# Fitting a minibinder to a Roadblock/LAMTOR2 domain

How do you cover a greasy patch without stranding the polar groups around it? This site on a Roadblock/LAMTOR2 domain-containing protein from Comamonadaceae poses that problem, with aromatic and aliphatic side chains lying beside charges of both signs and exposed backbone.

Target sequence: MTSTPVVAPFKPVWKSRFAALKAAIDDLPQAFEALQACALVEVTTGMVLHSTGALMADGALAEAASNYWRIYQRHGSFFETLGPLRYCVLMHQQMRMTIVPCTADMVLVLLSQDGVALNWQAVLAQAAQIGLLARQL

Starting minibinder, 91 residues: LEEIQVQMYILLQDLREKGASKLDQAKSLAAFRREYIRQNPGLAKLAREMGFIDTLERIERALGGVDEETIYRLVRAFLRVYAKAEAEAAA

In silico complex, binder last:
């Protein structure tokens, strides 16, 4: 995928690549029992490219959650000595929301039950794989 | 909604690889939005009935060169209108 026109009328290759991306996202709740919903969000625009799980079906929650990552990016110079943010966790009364980077401009928003352990190394690895699929569109 | 969002993402990815400024990225998304509505009359009709398109066009003309954050906010508002229109058409 070496070029894309500014106004892109048709590009059949993206449909098969997007199907692979959707499958990778759809597999997350099956791979991690604690996850009930997840969504891939383009942070600059708030576009939800794909979501799974009833709690994120309309995309509004995931779009709203991406603002936390945008705020971090806006203030990033204050945190340079700490190194890059690995992920952020927002503990709500009913659920745990986690925001994980996939690319510089794409994040996963994850909803899980509080108190159920997640293998964060495995989650971060899956987010990186999803980032690779997104870059290949 | 899915198709338009993927196409917008592909446009953004291409512009970023070419080093386009954030303002040029935002302007390109606004141009894509405008052309997409023009090519899809049912969406244009629904957006006009909701009063959204005329308001955005008036703001764009009046401001003449708004900053990139304002343009991104307009793009996000468009996506919300588009998503609502699709949901109503499916019902």
């Amino acid at each position: 995928m070496t070029s894309t026109p500014v106004v892109a009328p048709f590009k059949p290759v993206w449909k098969s690549r997007f199907a692979a991306l959707k499958a990778a996202i759809d597999d997350l709740p099956q791979a991690f029992e604690a996850l009930q919903a997840c969504a891939l969000v383009e942070v600059t625009t708030g576009m939800v490219l794909h979501s799974t799980g009833a709690l994120m079906a309309d995309g509004a929650l995931a779009e709203a959650a991406s603002n936390y990552w945008r705020i971090y990016q806006r203030h990033g110079s204050f945190f340079e000595t700490l190194g890059p943010l690995r992920y952020c966790v927002l503990m709500h009364q009913q659920m745990r929301m986690t925001i994980v980077p996939c690319t510089a401009d794409m994040v996963l928003v994850l909803l899980s039950q509080d108190g159920v352990a997640l293998n964060w190394q495995a989650v971060l690895a899956q987010a990186a794989q999803i980032g690779l699929l997104a870059r290949q569109l | 909604l899915e198709e338009i969002q993927v196409q917008m993402y592909i446009l953004l990815q291409d512009l970023r690889e070419k080093g386009a400024s954030k303002l040029d990225q935002a302007k390109s998304l606004a141009a894509f939005r405008r052309e997409y509505i023009r090519q899809n009359p049912g969406l244009a009709k629904l957006a006009r009935e909701m009063g959204f398109i005329d308001t955005l066009e008036r703001i764009e003309r009046a401001l003449g060169g708004v900053d990139e954050e304002t343009i991104y906010r307009l793009v996000r508002a468009f996506l919300r209108v588009y998503a609502k229109a699709e949901a109503e058409a499916a019902a």

The binder met the site with helices 1 and 5. Every structure and outcome here was computed by a predictive model, not measured. Each variant was compared with the parent, the best design up to that point, and all edits were to the binder.

## Variant 1

Predicted affinity improved after Leu74→Phe + Arg76→Gln, and both edits were kept. On helix 5, Arg76 had hydrogen-bonded to the target's Thr44 backbone but sat near its like-charged Arg70. Gln76 instead bonded to the backbone of target Thr45 and Gly46 and rested against Glu63. Position 74 made no steady target contact either way, so relief of repulsion is a plausible, though unisolated, explanation.

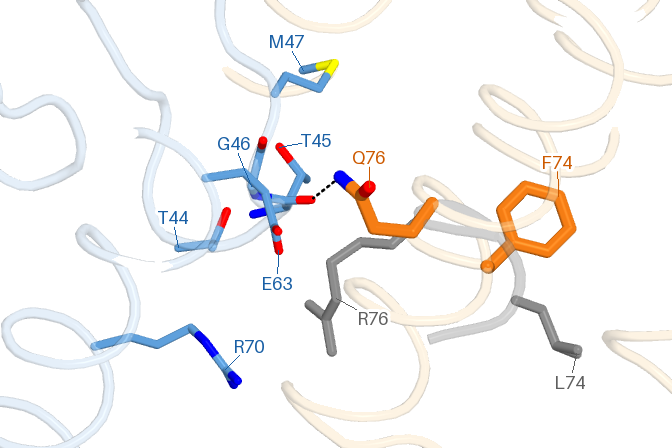
Arg76→Gln and Leu74→Phe near target Thr45, Gly46, Glu63 and Arg70, with old side chains gray, new ones orange and target residues blue. Throughout, dashed lines are the polar contacts of just the one model drawn; only those that persist from model to model count as bonds in the text.

## Variant 2

Following Gln13→Arg + Leu63→Lys + Glu69→Asp, the binder was expected to bind far more tightly, and all three carried forward. On helix 1, Gln13 had hydrogen-bonded to the target's Arg135 backbone. Arg13 also reached the backbone of Ala134 and Leu137, despite the target's nearby Lys11. Asp69 preserved salt bridges to target Arg70 and Arg74, while loop position 63 stayed off the interface. The added bonds may explain the gain, but Arg13 was not tested alone.

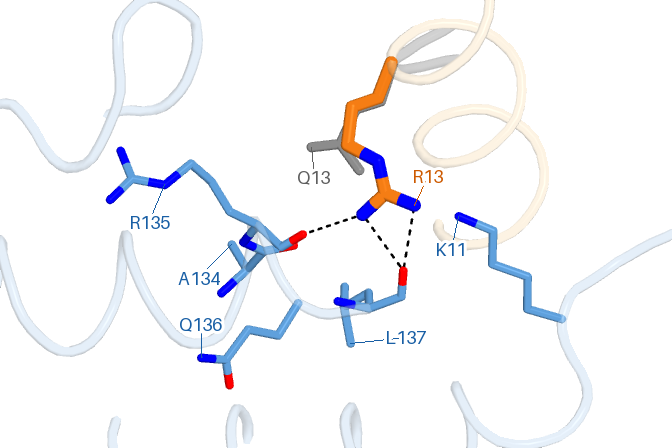
Gln13→Arg beside target Lys11, Ala134, Arg135 and Leu137.

## Variant 3

For predicted binding, Arg16→His was roughly neutral, so the parent stayed. Arg16, on helix 1, had formed salt bridges with target Glu42 and Asp105 and a hydrogen bond with Thr44. Histidine made no lasting contact. Perhaps those pairings barely repaid the cost of shedding water.

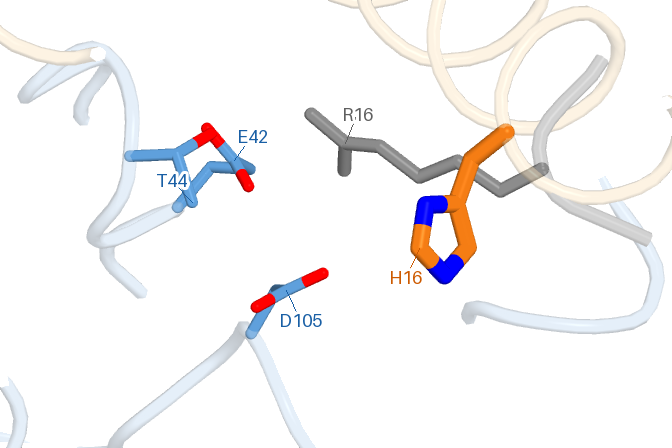
Arg16→His near target Glu42, Thr44 and Asp105.

## Variant 4

Modelled affinity fell sharply after Met8→Gln, which was dropped. Both side chains lay against the target's Met47 from helix 1. The contact survived but its chemistry changed, suggesting that a polar amide was a poor partner for that greasy side chain.

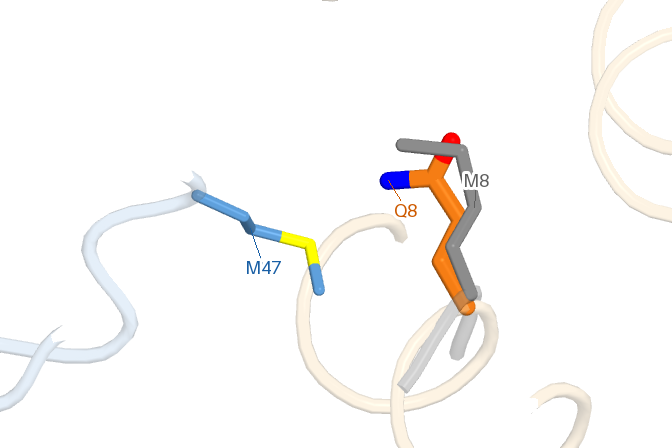
Met8→Gln against target Met47.

## Variant 5

With Met8→Ile + Gln39→Trp + Glu68→Thr, the binder was predicted to bind less tightly, and the parent stood. Ile8 still packed against target Met47, position 39 on helix 2 stayed out of contact, and position 68 on helix 5 only grazed target Thr44 and Arg70 before and after. The contacts identified no culprit.

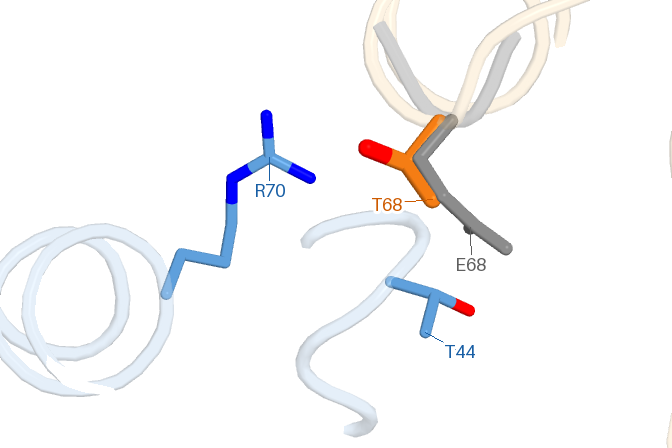
Glu68→Thr near target Thr44 and Arg70.

## Variant 6

For computed binding, Glu2→Val + Gln5→Met + Val6→Gly was highly detrimental and was discarded. Val2 kept hydrophobic contact but lost glutamate's salt bridge to target Lys22 and hydrogen bond to His50. Met5 could not replace glutamine's bond to the target's Val48 backbone. Gly6 gave up valine's packing against target Trp14 and Phe18, and glycine also tends to loosen helices. Any of these helix 1 losses could have mattered.

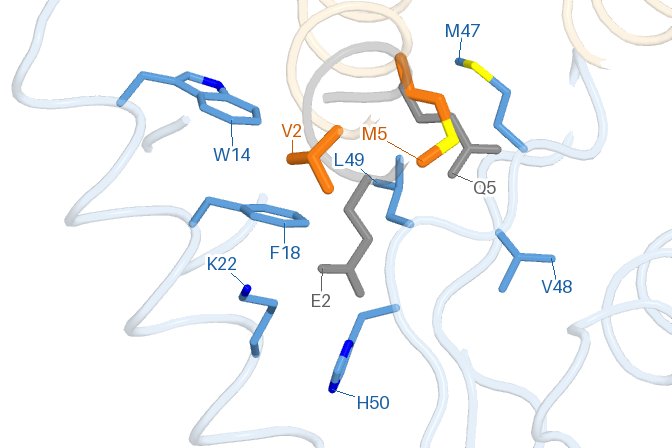
Glu2→Val and Gln5→Met near target Phe18, Lys22, Val48 and His50.

## Variant 7

Predicted affinity was reduced after Met8→Leu + Tyr36→Gln + Tyr72→Arg, so none was kept. Leu8 still met target Met47, and position 36 lay off the interface. Tyr72, on helix 5, had covered target Thr44, Thr45, Gly46 and Arg70 while hydrogen-bonding to Glu63 and Asn67. Arginine gained a salt bridge to target Glu63, but packed less broadly and put positive charge near Arg70, possibly a poor trade.

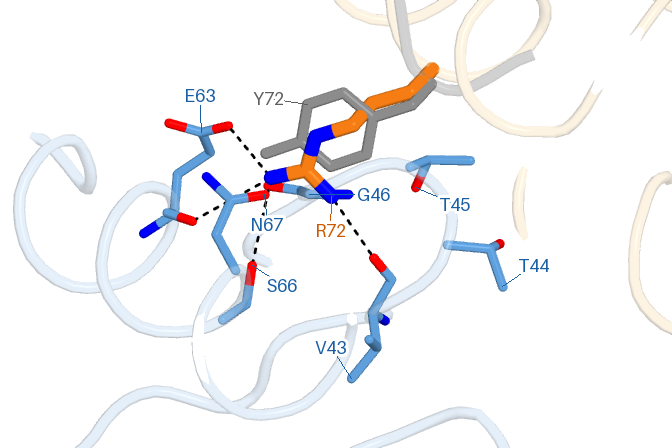
Tyr72→Arg among target Thr45, Gly46, Glu63 and Asn67.

## Variant 8

Following Glu68→Thr alone, the binder was expected to bind less tightly, and the parent remained. Glutamate had only brushed target Thr44 and Arg70, and threonine brushed just Thr44. Lost long-range attraction to the arginine, or threonine's weaker helix preference, might be responsible. This edit could also account for variant 5's decline.

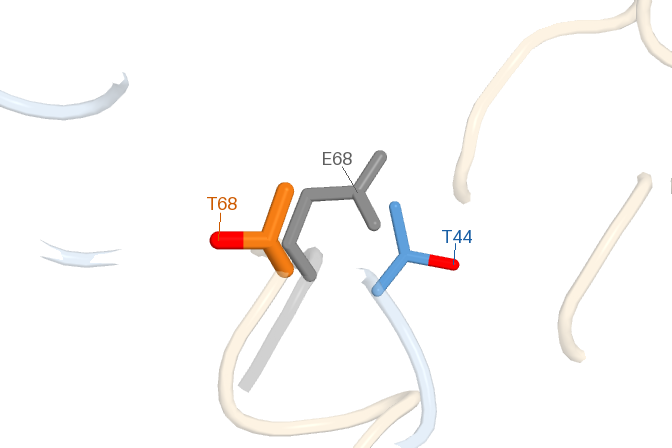
Glu68→Thr beside target Thr44.

## Variant 9

For modelled binding, Glu2→Ile + Phe32→Leu + Gln76→Ala was very damaging and was set aside. Ile2 packed against target Phe18 and Leu49 but surrendered the polar links to Lys22 and His50. Ala76 was too short to reach the target's Thr45 and Gly46 backbone, and Leu32 lost a marginal contact from helix 2. Both interface helices thus shed hydrogen bonds, a likely cost.

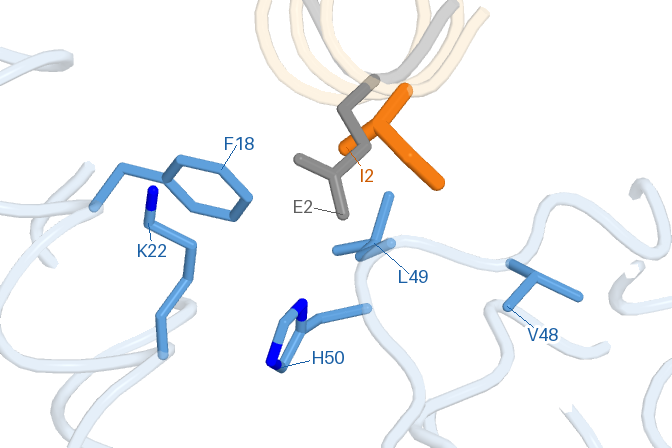
Glu2→Ile near target Phe18, Lys22, Leu49 and His50.

## Variant 10

Computed affinity dropped after Arg16→Val + Leu79→Lys, leaving the parent in place. Val16 lost arginine's links to target Glu42, Thr44 and Asp105. On helix 5, Lys79 exchanged a glancing contact with target Met47 for a salt bridge to Glu63. Since histidine had been tolerated at 16, suspicion fell on the lysine or on valine's poor fit in a helix.

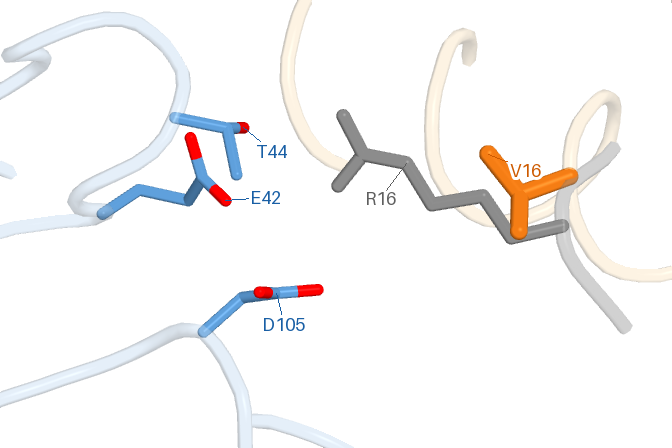
Arg16→Val near target Glu42, Thr44 and Asp105.

## Variant 11

With Val6→Ile + Gln7→Tyr + Tyr9→Glu, the binder was predicted to bind far less tightly, and the edits were dropped. The model could not place this variant reliably, so its contacts were unknown. In the parent, Val6 had touched target Trp14 and Phe18, Gln7 had touched Phe10, and Tyr9 had nestled among Leu49, Met106, Ala134 and Leu137. Putting a charge in that hydrophobic pocket is one possible cause.

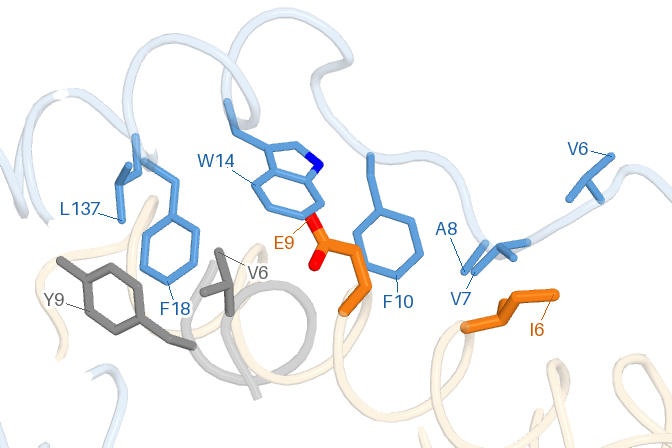
Tyr9→Glu and Val6→Ile, laid onto the parent's pose near target Trp14, Phe18 and Leu137.

## Variant 12

For predicted binding, Glu35→Asp + Tyr72→Gln + Gln76→Leu was strongly detrimental and went no further. Gln72 hydrogen-bonded to target Asn67 and Arg70 but retained only Thr45 from the ring's broad packing. Leu76 still touched target Glu63 but could not bond to the backbone. With position 35 away from the interface, the two helix 5 edits were the likelier causes.

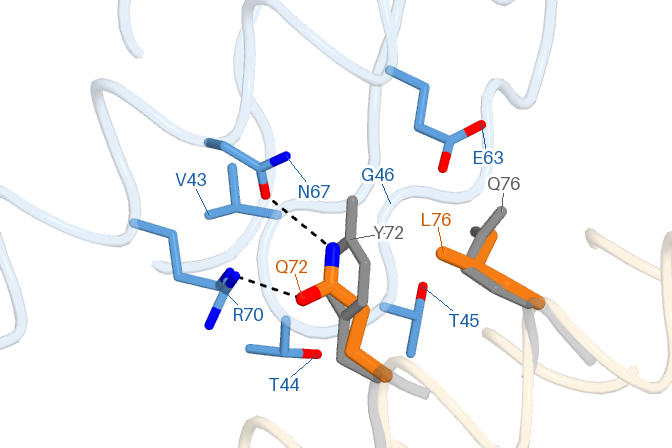
Tyr72→Gln and Gln76→Leu near target Thr45, Gly46, Glu63, Asn67 and Arg70.

## Variant 13

Modelled affinity improved after Arg33→Met, which entered the parent. Neither side chain, on helix 2, held a steady target contact. Elsewhere, the binder's Glu2 gained packing against target His50 and lost its salt bridge to Lys22. These small shifts did not clearly explain the gain.

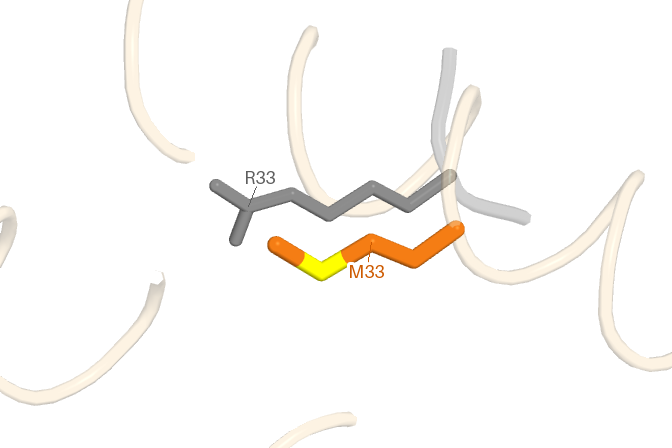
Arg33→Met, with no target residue close enough to draw.

## Variant 14

Following Glu3→Met + Gln76→Glu, the binder was expected to bind much less tightly, so neither was kept. Met3 extended its packing from target Trp14 to Phe18 as well. Glu76, though shaped like glutamine, lacked the amide hydrogens to donate to the target's Thr45 and Gly46 backbone, and brought negative charge near Glu63. That mismatch probably dominated.

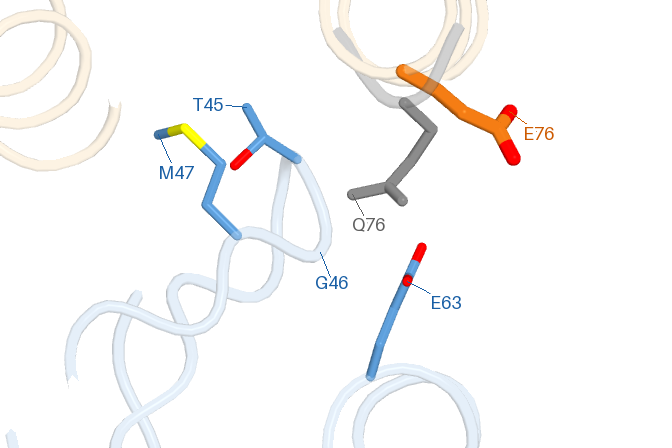
Gln76→Glu near target Thr45, Gly46 and Glu63.

## Variant 15

For computed binding, Tyr9→Arg + Val75→Ala was detrimental, and the parent held. Arg9 formed salt bridges with target Glu42 and Asp105 but no longer packed against Leu49, Ala134 or Leu137. On helix 5, Ala75 kept target Thr45 and lost Met47. The new charge pairs apparently did not make up for the lost hydrophobic contact.

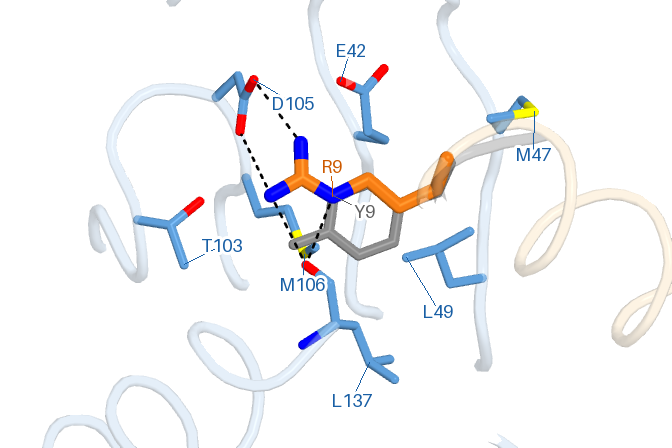
Tyr9→Arg among target Glu42, Leu49, Asp105, Met106 and Leu137.

## Variant 16

Predicted affinity was essentially unchanged after Tyr9→Val, which was not adopted. Valine kept target Leu49 and Met106 and added Glu42, but lost Leu137 and the hydrogen bond to Ala134's backbone. The binder's Val6 picked up target Leu137. A smaller hydrophobic side chain seemed sufficient here.

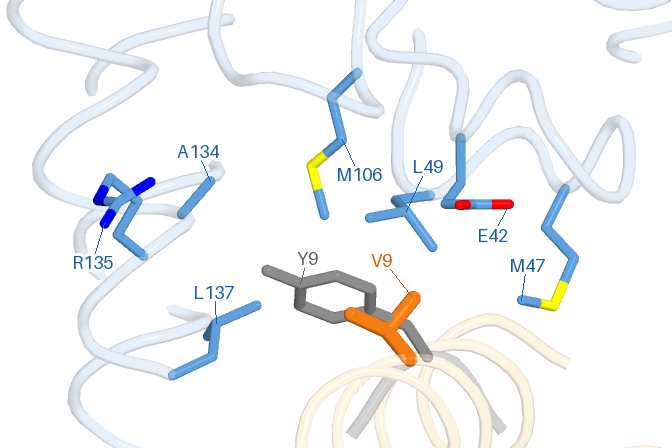
Tyr9→Val near target Glu42, Leu49, Met106 and Ala134.

## Variant 17

With Gln5→Asn + Glu68→Asp + Leu79→Phe, the binder was expected to bind less tightly, and the parent stayed. Asn5 preserved the bond to the target's Val48 backbone, Asp68 no longer grazed Arg70, and Phe79 packed more fully against Met47. However, the binder's Tyr72 and Gln76 both lost contact with target Gly46, hinting that helix 5 had shifted.

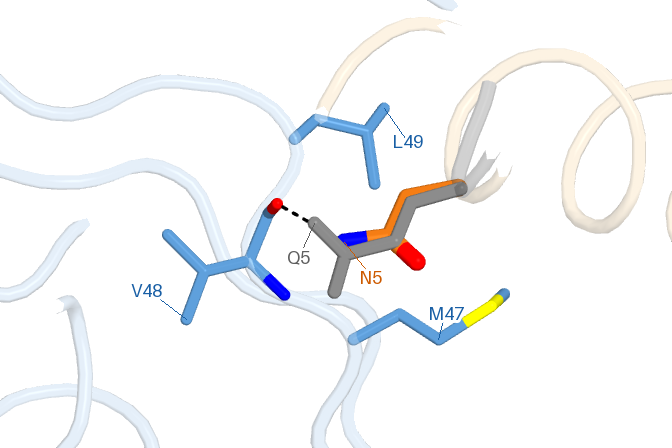
Gln5→Asn beside target Met47, Val48 and Leu49.

## What this target wants

The best design was variant 13, carrying Gln13→Arg + Arg33→Met + Leu63→Lys + Glu69→Asp + Leu74→Phe + Arg76→Gln. It had a confidently modelled interface and was predicted to bind far better than the starting design.

Final sequence: LEEIQVQMYILLRDLREKGASKLDQAKSLAAFMREYIRQNPGLAKLAREMGFIDTLERIERAKGGVDEDTIYRFVQAFLRVYAKAEAEAAA

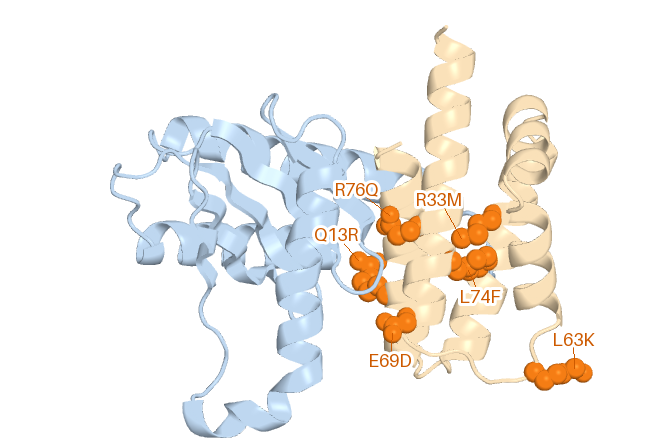
The final complex, with the target pale blue, the binder pale orange and side chains that differ from the start as orange spheres.

On helix 1, the predictions favored hydrophobic side chains in the middle: Val6 against target Trp14 and Phe18, Met8 against Met47, and tyrosine or valine at 9 against Leu49 and Met106. Around them, the better designs had hydrogen-bonding partners, with Glu2 at target His50, Gln5 at the Val48 backbone and Arg13 at the backbone around Arg135. The salt bridges from binder position 16 appeared dispensable.

On helix 5, they favored Glu68, an acid at 69 facing target Arg70 and Arg74, Tyr72 and Val75 over the target's Thr45, and a neutral amide at 76 bonding to that loop's backbone.

The clearest edits to avoid were glutamine at 8 and threonine at 68. Combined edits also warned, less certainly, against charge at 9, replacing Tyr72, removing the amide at 76, and trading hydrophobic packing for salt bridges.